Designing an antibody against a Pseudidiomarina N-acetyltransferase

The target is an N-acetyltransferase from Pseudidiomarina: MQTDLTIRQARAADVPQLEALERNTYALEGYPSALFYQAIAQWPEFTIVATKSNRVLGYLLAAPGTNSELWIMSLLIDSMARGQGIGAVLVKHLINHISQSPSKFKHLKLSVSPTNLAAIALYQKMGFSTQNQIDDFLGPGEPRLIMRY

The starting binder is an antibody Fv with a heavy and a light variable domain: VH: DVQLQESGPSLVKPSQTLSLTCSVTGDSIKDNAWSWIRKFPGNRLEYMGYVISENNAYYNPSLKSRISITRDTSKNQYYLDLNSVTTEDTATYYCANGELEYWGQGTLVTVSA VL: DIVLTQSPATLSVTPGNSVSLSCRASQSVSNYLHWYQQKSHESPRLLIKAASTRESGIPSRFSGSGSGTDFTLSINSVETEDFGMYFCQQSKSLPFTFGGGTKLEIK

Computed backbone of the complex, before any changes:
């Protein structure tokens, strides 16, 4: 991993770059900027960016759920920065963070497209295991694999 | 430099099992997804399935229960088994990584009596 | 399964001219559409990933465009080494599927 990579909580000033990453990857299906502003205000510790010289190379967004669950809602790496292990660094940062406050969350979970094989392999490497698949989890025709740490 | 190479018989009789090996060099198969694809005469390509770490696998429903994809991390190899073959299974078989970026050279398997 | 229909099936071109190859999906694949070149007796070679991202080492004369259901691979100033088969492939939905291919041949 490059030594000049910074992992930190996102700030409101980062949101234009987060929106650009979403738009470049998902076009009209990406998260709106309003979600990032809300997440930074409500869960500042669970919106994490990887930066180099003020450029956001990737981010992880997590949110608390029911039953003492924390869900990774998005993990997205700039296409020009992929293959450098940034995704693993972001996930490890979150895992380390929650392990230092173990009474709040019993489970770390995520959903991932069954076709996103690189993401599935990354999560398995990080210690997640597949629990089940839910058809239409993100709406009609959007099946998701549910994985847990 | 990741390299994949298919190996196995070039001729299989109908009703037998087609068994192929993909040998991977230049990286470990342990932490990645690995695929099998075949190309029929007439240039039709078919995605057959994948295997991921801890024996998590996907098989194209068109192959029903005939297909199995497995791996051996100690040998850095993964495998295709296709049961009860017919002449319609004659194709060039390719191994590739999960995102289909790196492909083996392909091996022609003919199913004939 | 998502069906990918490529047109034309065969495209004859004089080197130096430009061409466009079409791929149409039976339902939206967003930008999860990829382009491959396959020459005789070779394995497929990834040219364009995610509709428009050119892979490392691919000449700049290759470009991709489109989203949803309609995609185009463009080759500006075709060179003799470009002749062969071209396939599109979608990764939006399992099973992954390929188009029937376009054969690019010398006129």
């Amino acid at each position: 991993m490059q030594t000049d990579l910074t992992i930190r909580q996102a700030r409101a000033a980062d949101v234009p770059q987060l929106e650009a990453l979403e738009r470049n990857t998902y076009a009209l299906e990406g998260y709106p900027s309003a979600l990032f502003y809300q997440a930074i205000a409500q869960w500042p510790e669970f919106t994490i960016v990887a930066t180099k010289s003020n450029r956001v190379l990737g981010y992880l967004l997590a949110a608390p759920g029911t039953n003492s669950e924390l869900w990774i809602m998005s993990l997205l790496i700039d296409s020009m920065a992929r293959g450098q292990g940034i995704g693993a660094v972001l996930v490890k940062h979150l895992i380390n963070h929650i392990s230092q406050s173990p009474s709040k969350f019993k489970h770390l979970k995520l959903s991932v497209s069954p076709t996103n094989l690189a993401a599935i392999a990354l999560y398995q490497k990080m210690g997640f295991s597949t629990q089940n698949q839910i058809d239409d989890f993100l709406g009609p025709g959007e099946p998701r694999l549910i994985m847990r740490y | 430099d990741v390299q994949l190479q298919e190996s196995g018989p070039s001729l299989v009789k109908p009703s037998q099992t087609l068994s192929l090996t993909c040998s991977v060099t230049g990286d470990s198969i342990k932490d990645n997804a690995w695929s099998w694809i075949r190309k029929f005469p007439g240039n039709r390509l078919e995605y057959m399935g994948y295997v991921i770490s801890e024996n998590n696998a996907y098989y194209n429903p068109s192959l029903k229960s005939r297909i199995s994809i497995t791996r051996d991390t100690s040998k850095n190899q993964y495998y295709l088994d296709l049961n009860s073959v017919t002449t319609e299974d004659t194709a060039t078989y390719y191994c590739a990584n999960g995102e289909l970026e790196y492909w083996g050279q392909g091996t022609l398997v003919t199913v004939s009596a | 399964d998502i069906v990918l229909t490529q047109s034309p099936a065969t495209l004859s071109v004089t080197p130096g001219n430009s061409v466009s190859l079409s791929c149409r999906a039976s339902q939206s694949v967003s930008n999860y559409l990829h382009w491959y070149q396959q020459k005789s007796h070779e394995s497929p070679r990834l040219l364009i990933k995610a509709a428009s991202t050119r892979e490392s080492g691919i000449p700049s004369r290759f470009s991709g465009s489109g989203s949803g259901t309609d995609f185009t691979l463009s080759i500006n100033s075709v060179e003799t080494e470009d002749f062969g088969m071209y396939f599109c492939q979608q990764s939006k939905s399992l099973p992954f599927t390929f188009g029937g291919g376009t054969k690019l041949e010398i006129k």

The site spans a target loop (P114 and T115), a helical stretch from L117 to K125, and the neighboring strands. Binder residues carry the prefix H: for heavy or L: for light, while target residues have none. Numbering runs sequentially along each chain and follows no antibody scheme. All structures and binding effects here come from a prediction model, and none from a laboratory measurement.

At the start, H:A33, H:Y50 and L:F96 gather around L117, H:I52 lies against I120, and H:D31 rests on K125. The light chain also meets the target loop and forms a salt bridge from L:K92 to E142. Each variant is made from the best design so far, the incumbent, and compared with it.

1. What happens when H:G98Y puts an aromatic ring into CDR-H3? The variant underperforms by a wide margin in silico and is set aside. The original glycine only grazes L117, and with tyrosine the model finds no reliable placement for the antibody. There may be too little room for a ring, or the loop may need the backbone freedom of glycine.

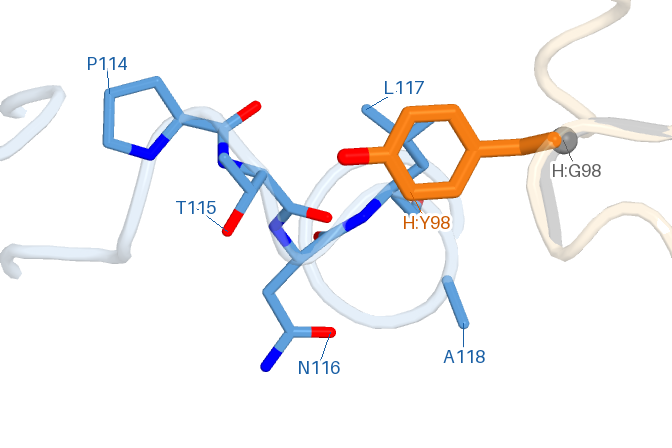
H:G98Y is laid onto the incumbent's pose near L117 and A118, with the old residue gray, the new one orange and target residues blue. Each close-up shows one of several predicted models, with close polar atoms joined by dashes; the text counts only contacts that most of the models share.

2. How does L:F96H, which swaps one ring for another in CDR-L3, fare? It is predicted to bind far more weakly, so phenylalanine stays. L:F96 sits against T115 and L117, whereas the histidine variant has no dependable docking. A smaller, more polar ring is probably a poor partner for the greasy side chain of L117.

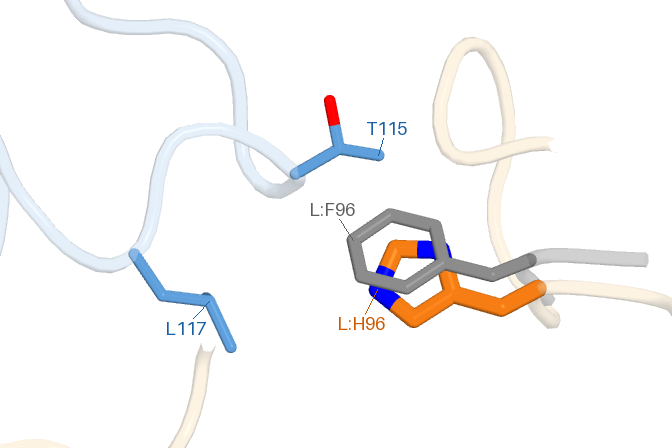
L:F96H is shown with T115 and L117.

3. What does H:A33P do in CDR-H1? It strongly outperforms the start in silico and becomes the incumbent. Alanine touches just L117, but proline spreads across L117, I120 and A121, a nonpolar face of the helix. Elsewhere, H:Y50 gains a hydrogen bond to the backbone of P114, and H:N56 comes to rest on T130. The compact ring plausibly fills space while also stiffening its own loop.

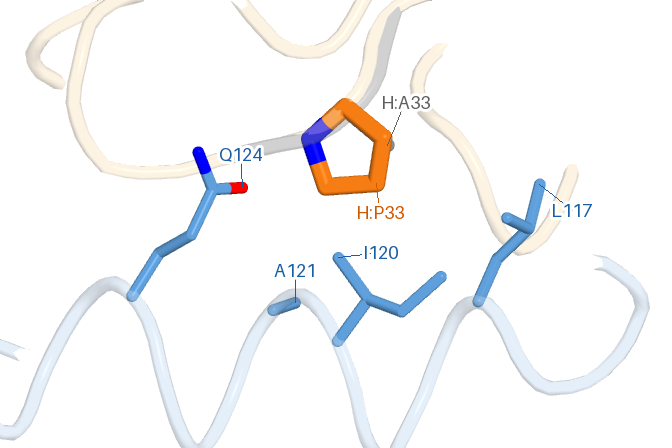
H:A33P is shown with L117, I120, A121 and Q124, the old binder laid onto the new pose.

4. What comes of pairing H:D27E with L:F96Y? Predicted binding is much weaker, and neither replacement is kept. In CDR-H1, H:D27 forms a salt bridge with K125, which the longer glutamate hardly contacts despite having the same charge. The tyrosine stays on L117 and hydrogen-bonds to the backbone of T115, while H:I52 loses its contact with I120. This variant alone cannot apportion the blame.

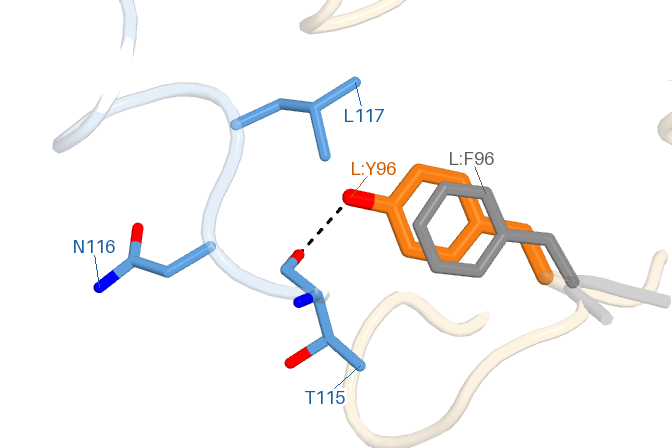
L:F96Y is shown with T115, N116 and L117.

5. How does the design respond to H:P33R together with H:Y50P? It underperforms badly in silico, and the incumbent stands. The proline's fit against the helix is given up, as are the tyrosine's contacts from CDR-H2 to P114 and L117, and no trustworthy complex emerges. A long charged chain on a nonpolar patch could be responsible, but so could a proline that distorts the backbone at H:50.

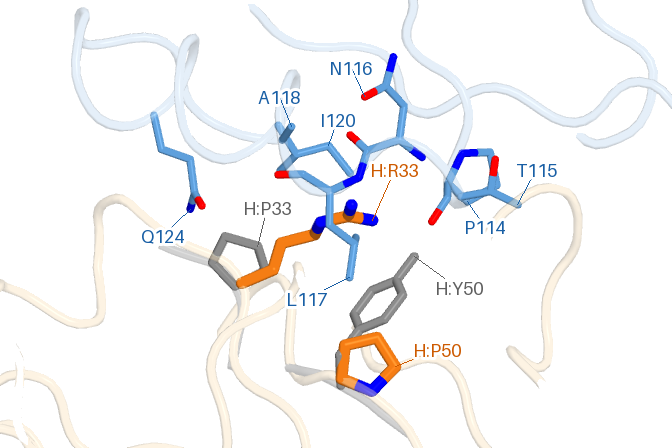
H:P33R and H:Y50P are laid onto the incumbent's pose near P114, L117, I120 and Q124.

6. What does L:F96Y do by itself? It is predicted to bind much more weakly and is dropped. Where phenylalanine lies against T115 and L117, adding a hydroxyl leaves the model unsure of the whole binding arrangement. This replacement could therefore suffice to explain the loss in variant 4. Taken with the histidine result, it suggests that the position prefers a wholly nonpolar ring.

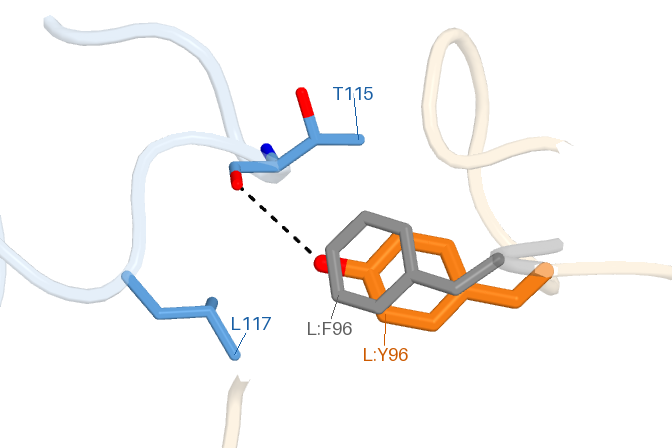
L:F96Y is shown beside T115 and L117.

7. Where does combining H:D31A and H:Y50I lead? The pair falls far short of the incumbent in silico and is discarded. Alanine merely brushes the helix where aspartate rested on K125. Isoleucine still meets L117 but has no hydroxyl to bond with the P114 backbone. H:P33 also leaves L117 and H:N56 leaves T130, although H:I52 gains L145 and H:S53 hydrogen-bonds to T130. The antibody seems to shift its seating, and neither replacement can be singled out.

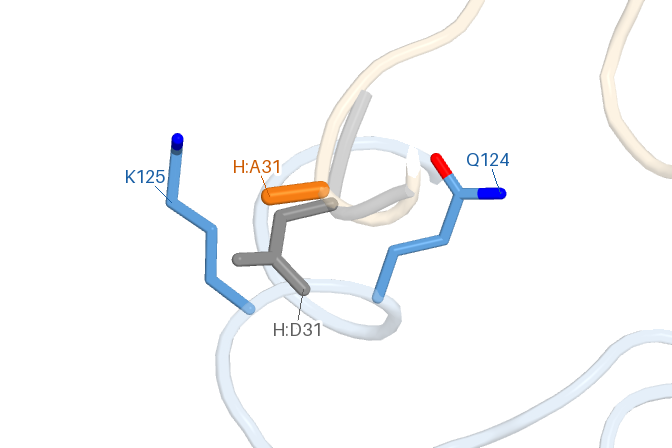
H:D31A is shown with Q124 and K125.

8. What is the effect of H:G98E, an acidic side chain in CDR-H3? Modelled binding becomes far weaker, so glycine remains. Its faint contact with L117 gives way to a complex the model cannot settle. Since tyrosine and glutamate differ so much chemically, the likelier shared problem is their bulk or the loss of glycine's flexibility.

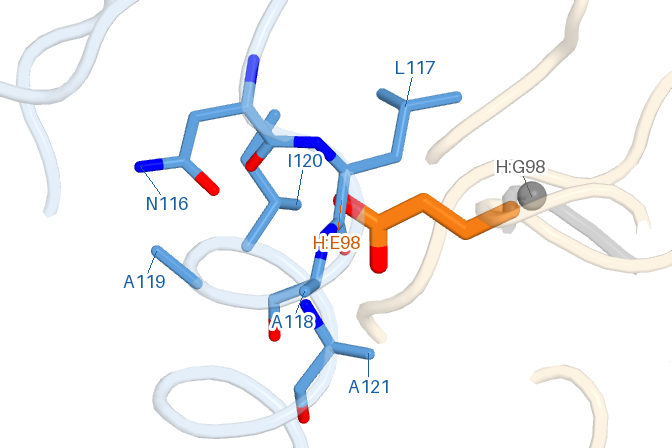
H:G98E is laid onto the incumbent's pose beside the target stretch from N116 to A121.

9. How do L:S91D and L:L94P fare together in CDR-L3? They underperform heavily in silico and are not carried forward. In the incumbent, L:S91 has only a glancing contact with T115, while L:L94 covers P114 and T115. The variant yields no credible placement. Aspartate brings charge near an uncharged loop, and proline removes leucine's reach and restricts the backbone, so either might be the cause.

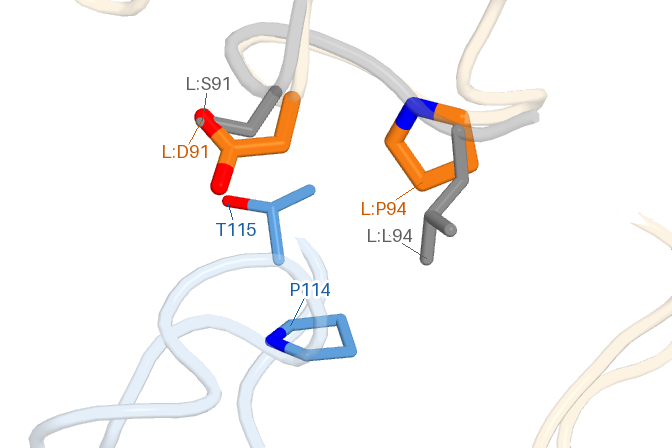
L:S91D and L:L94P are laid onto the incumbent's pose near P114 and T115.

10. What follows from H:N32S in CDR-H1? Predicted binding is essentially unchanged, and the incumbent keeps its asparagine. That residue skims A121, Q124 and K125, whereas serine settles against A121. At this stage, either small polar side chain appears acceptable, and the closer contact brings no evident benefit.

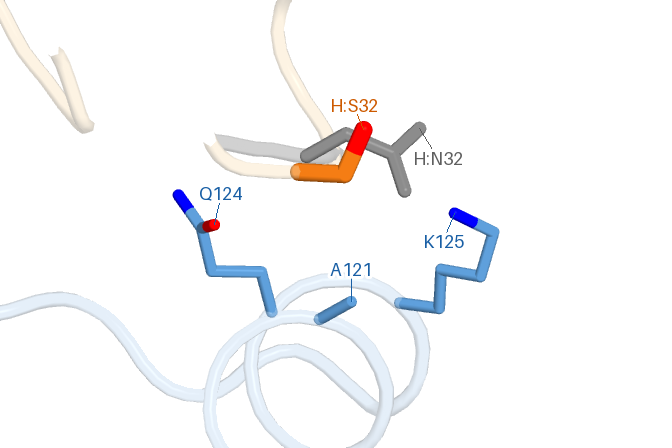
H:N32S is shown with A121, Q124 and K125.

11. What do H:I52V and H:S53D do together in CDR-H2? The variant is predicted to bind more tightly and takes over as incumbent with both replacements. Valine preserves the contact with I120 and the hydrogen bond from its own backbone to Q124, and now also leans on Q124 and T130. Serine had no consistent partner, but aspartate hydrogen-bonds to both the backbone and side chain of T130. H:N55 also bonds to that backbone, H:N56 reaches L145, and H:E99 meets L117. A better anchor on the strand is a plausible explanation, though this variant does not separate the two replacements.

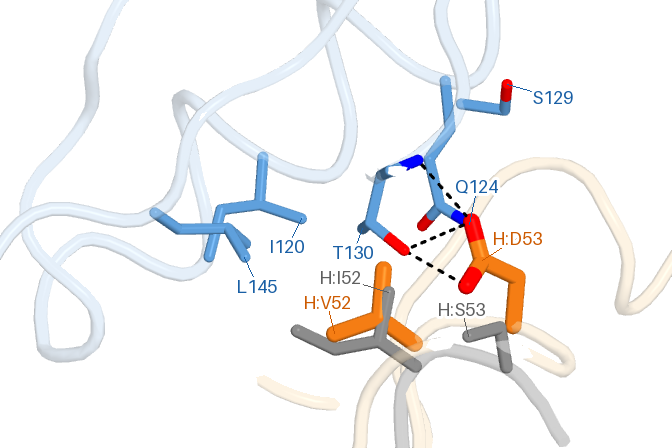
H:I52V and H:S53D are shown with I120, Q124, S129, T130 and L145.

12. How does H:P33M change matters? It underperforms sharply in silico, so proline is retained. The ring's contacts with L117, I120 and A121 give way to an uncertain complex. Methionine is also nonpolar, so hydrophobicity alone seems insufficient. The results with alanine, proline, arginine and methionine all fit a position that needs a compact residue.

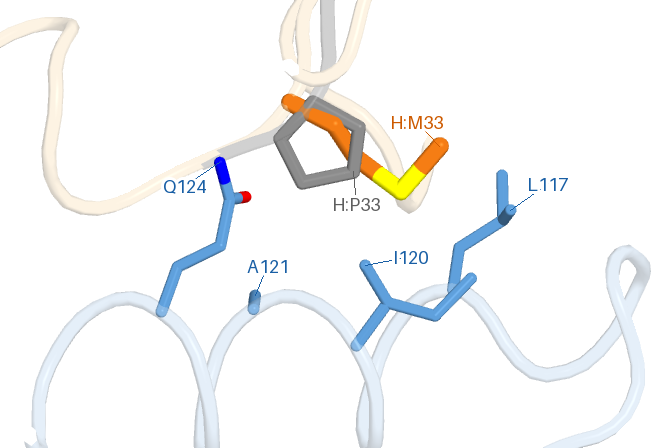
H:P33M is shown with L117, I120, A121 and Q124.

13. What happens when H:D53E lengthens the acid by one carbon? The variant is predicted to bind far more weakly, and aspartate stays. Glutamate still touches T130 and bonds to its backbone, but loses the hydrogen bond to its side chain. H:V52 stops packing against I120 and Q124, and H:N55 loses its bond to T130. The extra length probably nudges the whole loop out of position.

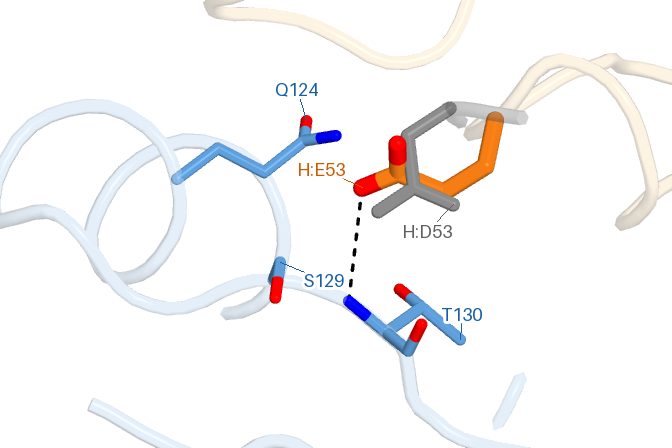
H:D53E is shown with Q124, S129 and T130.

14. What does H:N56Y do further along CDR-H2? It outperforms the incumbent in silico and replaces it. Tyrosine keeps asparagine's contacts with T130 and L145 and extends to Q133, which it both presses against and hydrogen-bonds to. This strand surface mixes nonpolar and polar groups, which likely suits a broad ring with a hydroxyl tip.

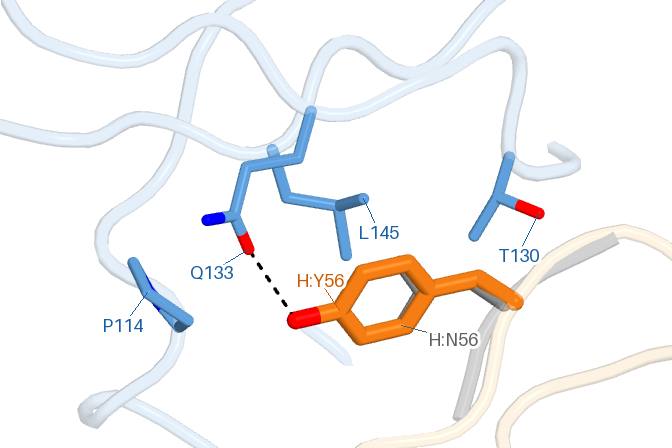
H:N56Y is shown with P114, T130, Q133 and L145.

15. What results from H:D31N and H:E99Q, which turn two acids into amides? The variant performs about level with the incumbent in silico and is not adopted. Asparagine stays against K125, and glutamine in CDR-H3 keeps the contacts with L117 and A118. The hydrogen bond from the H:31 backbone to K125 disappears, as do those from H:N32 to Q124 and K125. The contacts do not explain why this costs so little, but neither charge appears essential.

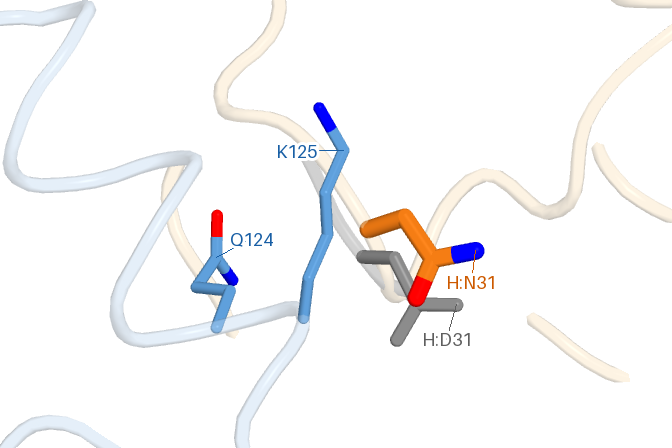
H:D31N is shown with Q124 and K125.

16. What happens when H:V52I restores the original isoleucine? Predicted binding hardly moves, and valine remains. Both residues lie against I120, Q124 and T130 and bond to Q124 through their backbone. Either branched nonpolar side chain seems to serve, which points to H:S53D as the likelier source of the gain in variant 11.

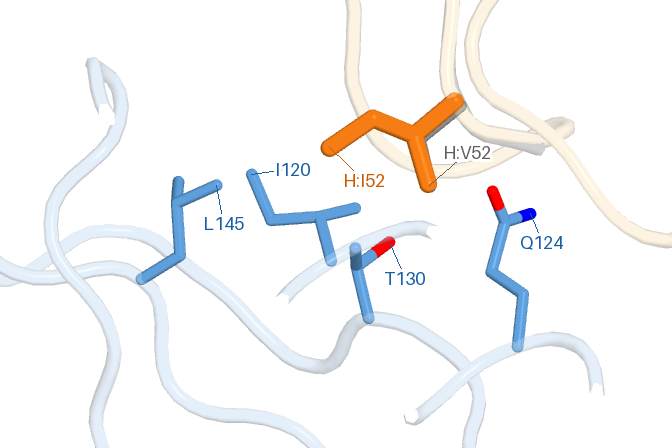
H:V52I is shown with I120, Q124, T130 and L145.

17. How does the design fare with H:D53G, which removes that side chain? It is predicted to bind much more weakly and is set aside. The hydrogen bonds and packing that aspartate makes with T130 vanish, leaving glycine just grazing Q124. H:D31 and H:N32 also lose their hydrogen bonds to the helix. With glycine and glutamate both losing ground, aspartate appears to have the length and bonding geometry that T130 calls for.

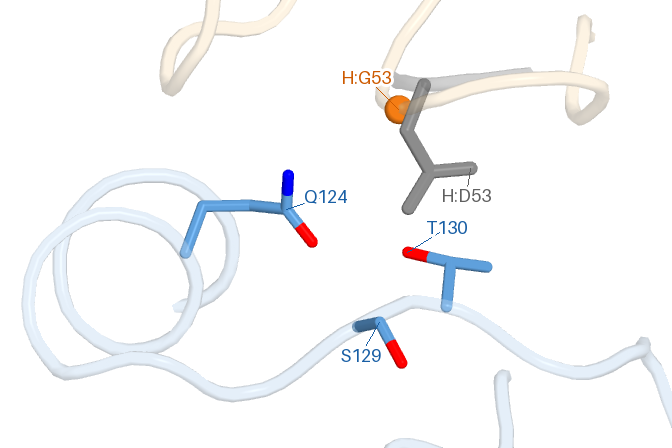
H:D53G is shown with Q124, S129 and T130.

The best design overall is variant 14, which carries H:A33P, H:I52V, H:S53D and H:N56Y and an unchanged light chain. It has a confidently modelled interface and is predicted to bind far more tightly than the start.

Its sequence is: VH: DVQLQESGPSLVKPSQTLSLTCSVTGDSIKDNPWSWIRKFPGNRLEYMGYVVDENYAYYNPSLKSRISITRDTSKNQYYLDLNSVTTEDTATYYCANGELEYWGQGTLVTVSA VL: DIVLTQSPATLSVTPGNSVSLSCRASQSVSNYLHWYQQKSHESPRLLIKAASTRESGIPSRFSGSGSGTDFTLSINSVETEDFGMYFCQQSKSLPFTFGGGTKLEIK

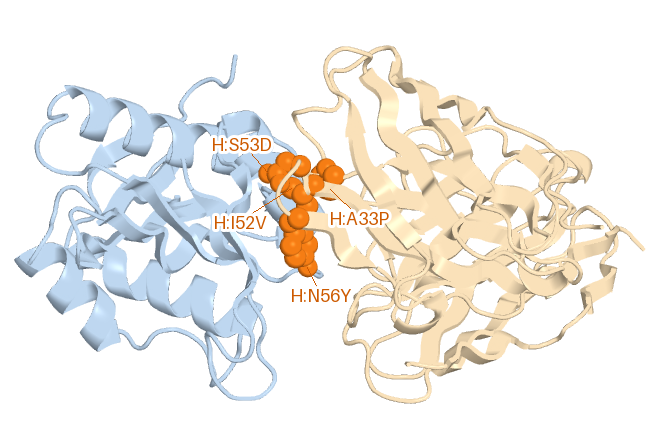
The whole final complex is shown with the target pale blue, the binder pale orange and the side chains that differ from the start as orange spheres.

The predictions favor a close, largely nonpolar fit around L117 and the adjoining helix face. That means a compact proline at H:33, phenylalanine at L:96 and valine or isoleucine at H:52. H:Y50 and L:L94 cover the target loop and are worth keeping, although they were only ever replaced alongside other residues. On the strands, the predictions favor aspartate at H:53 to hydrogen-bond with T130, and tyrosine at H:56 to span T130, Q133 and L145. H:31, H:32 and H:99 tolerate the conservative polar replacements tried. The changes they disfavor are large side chains in place of H:G98, long ones at H:33, polar rings at L:96, and lengthening or removing the acid at H:53.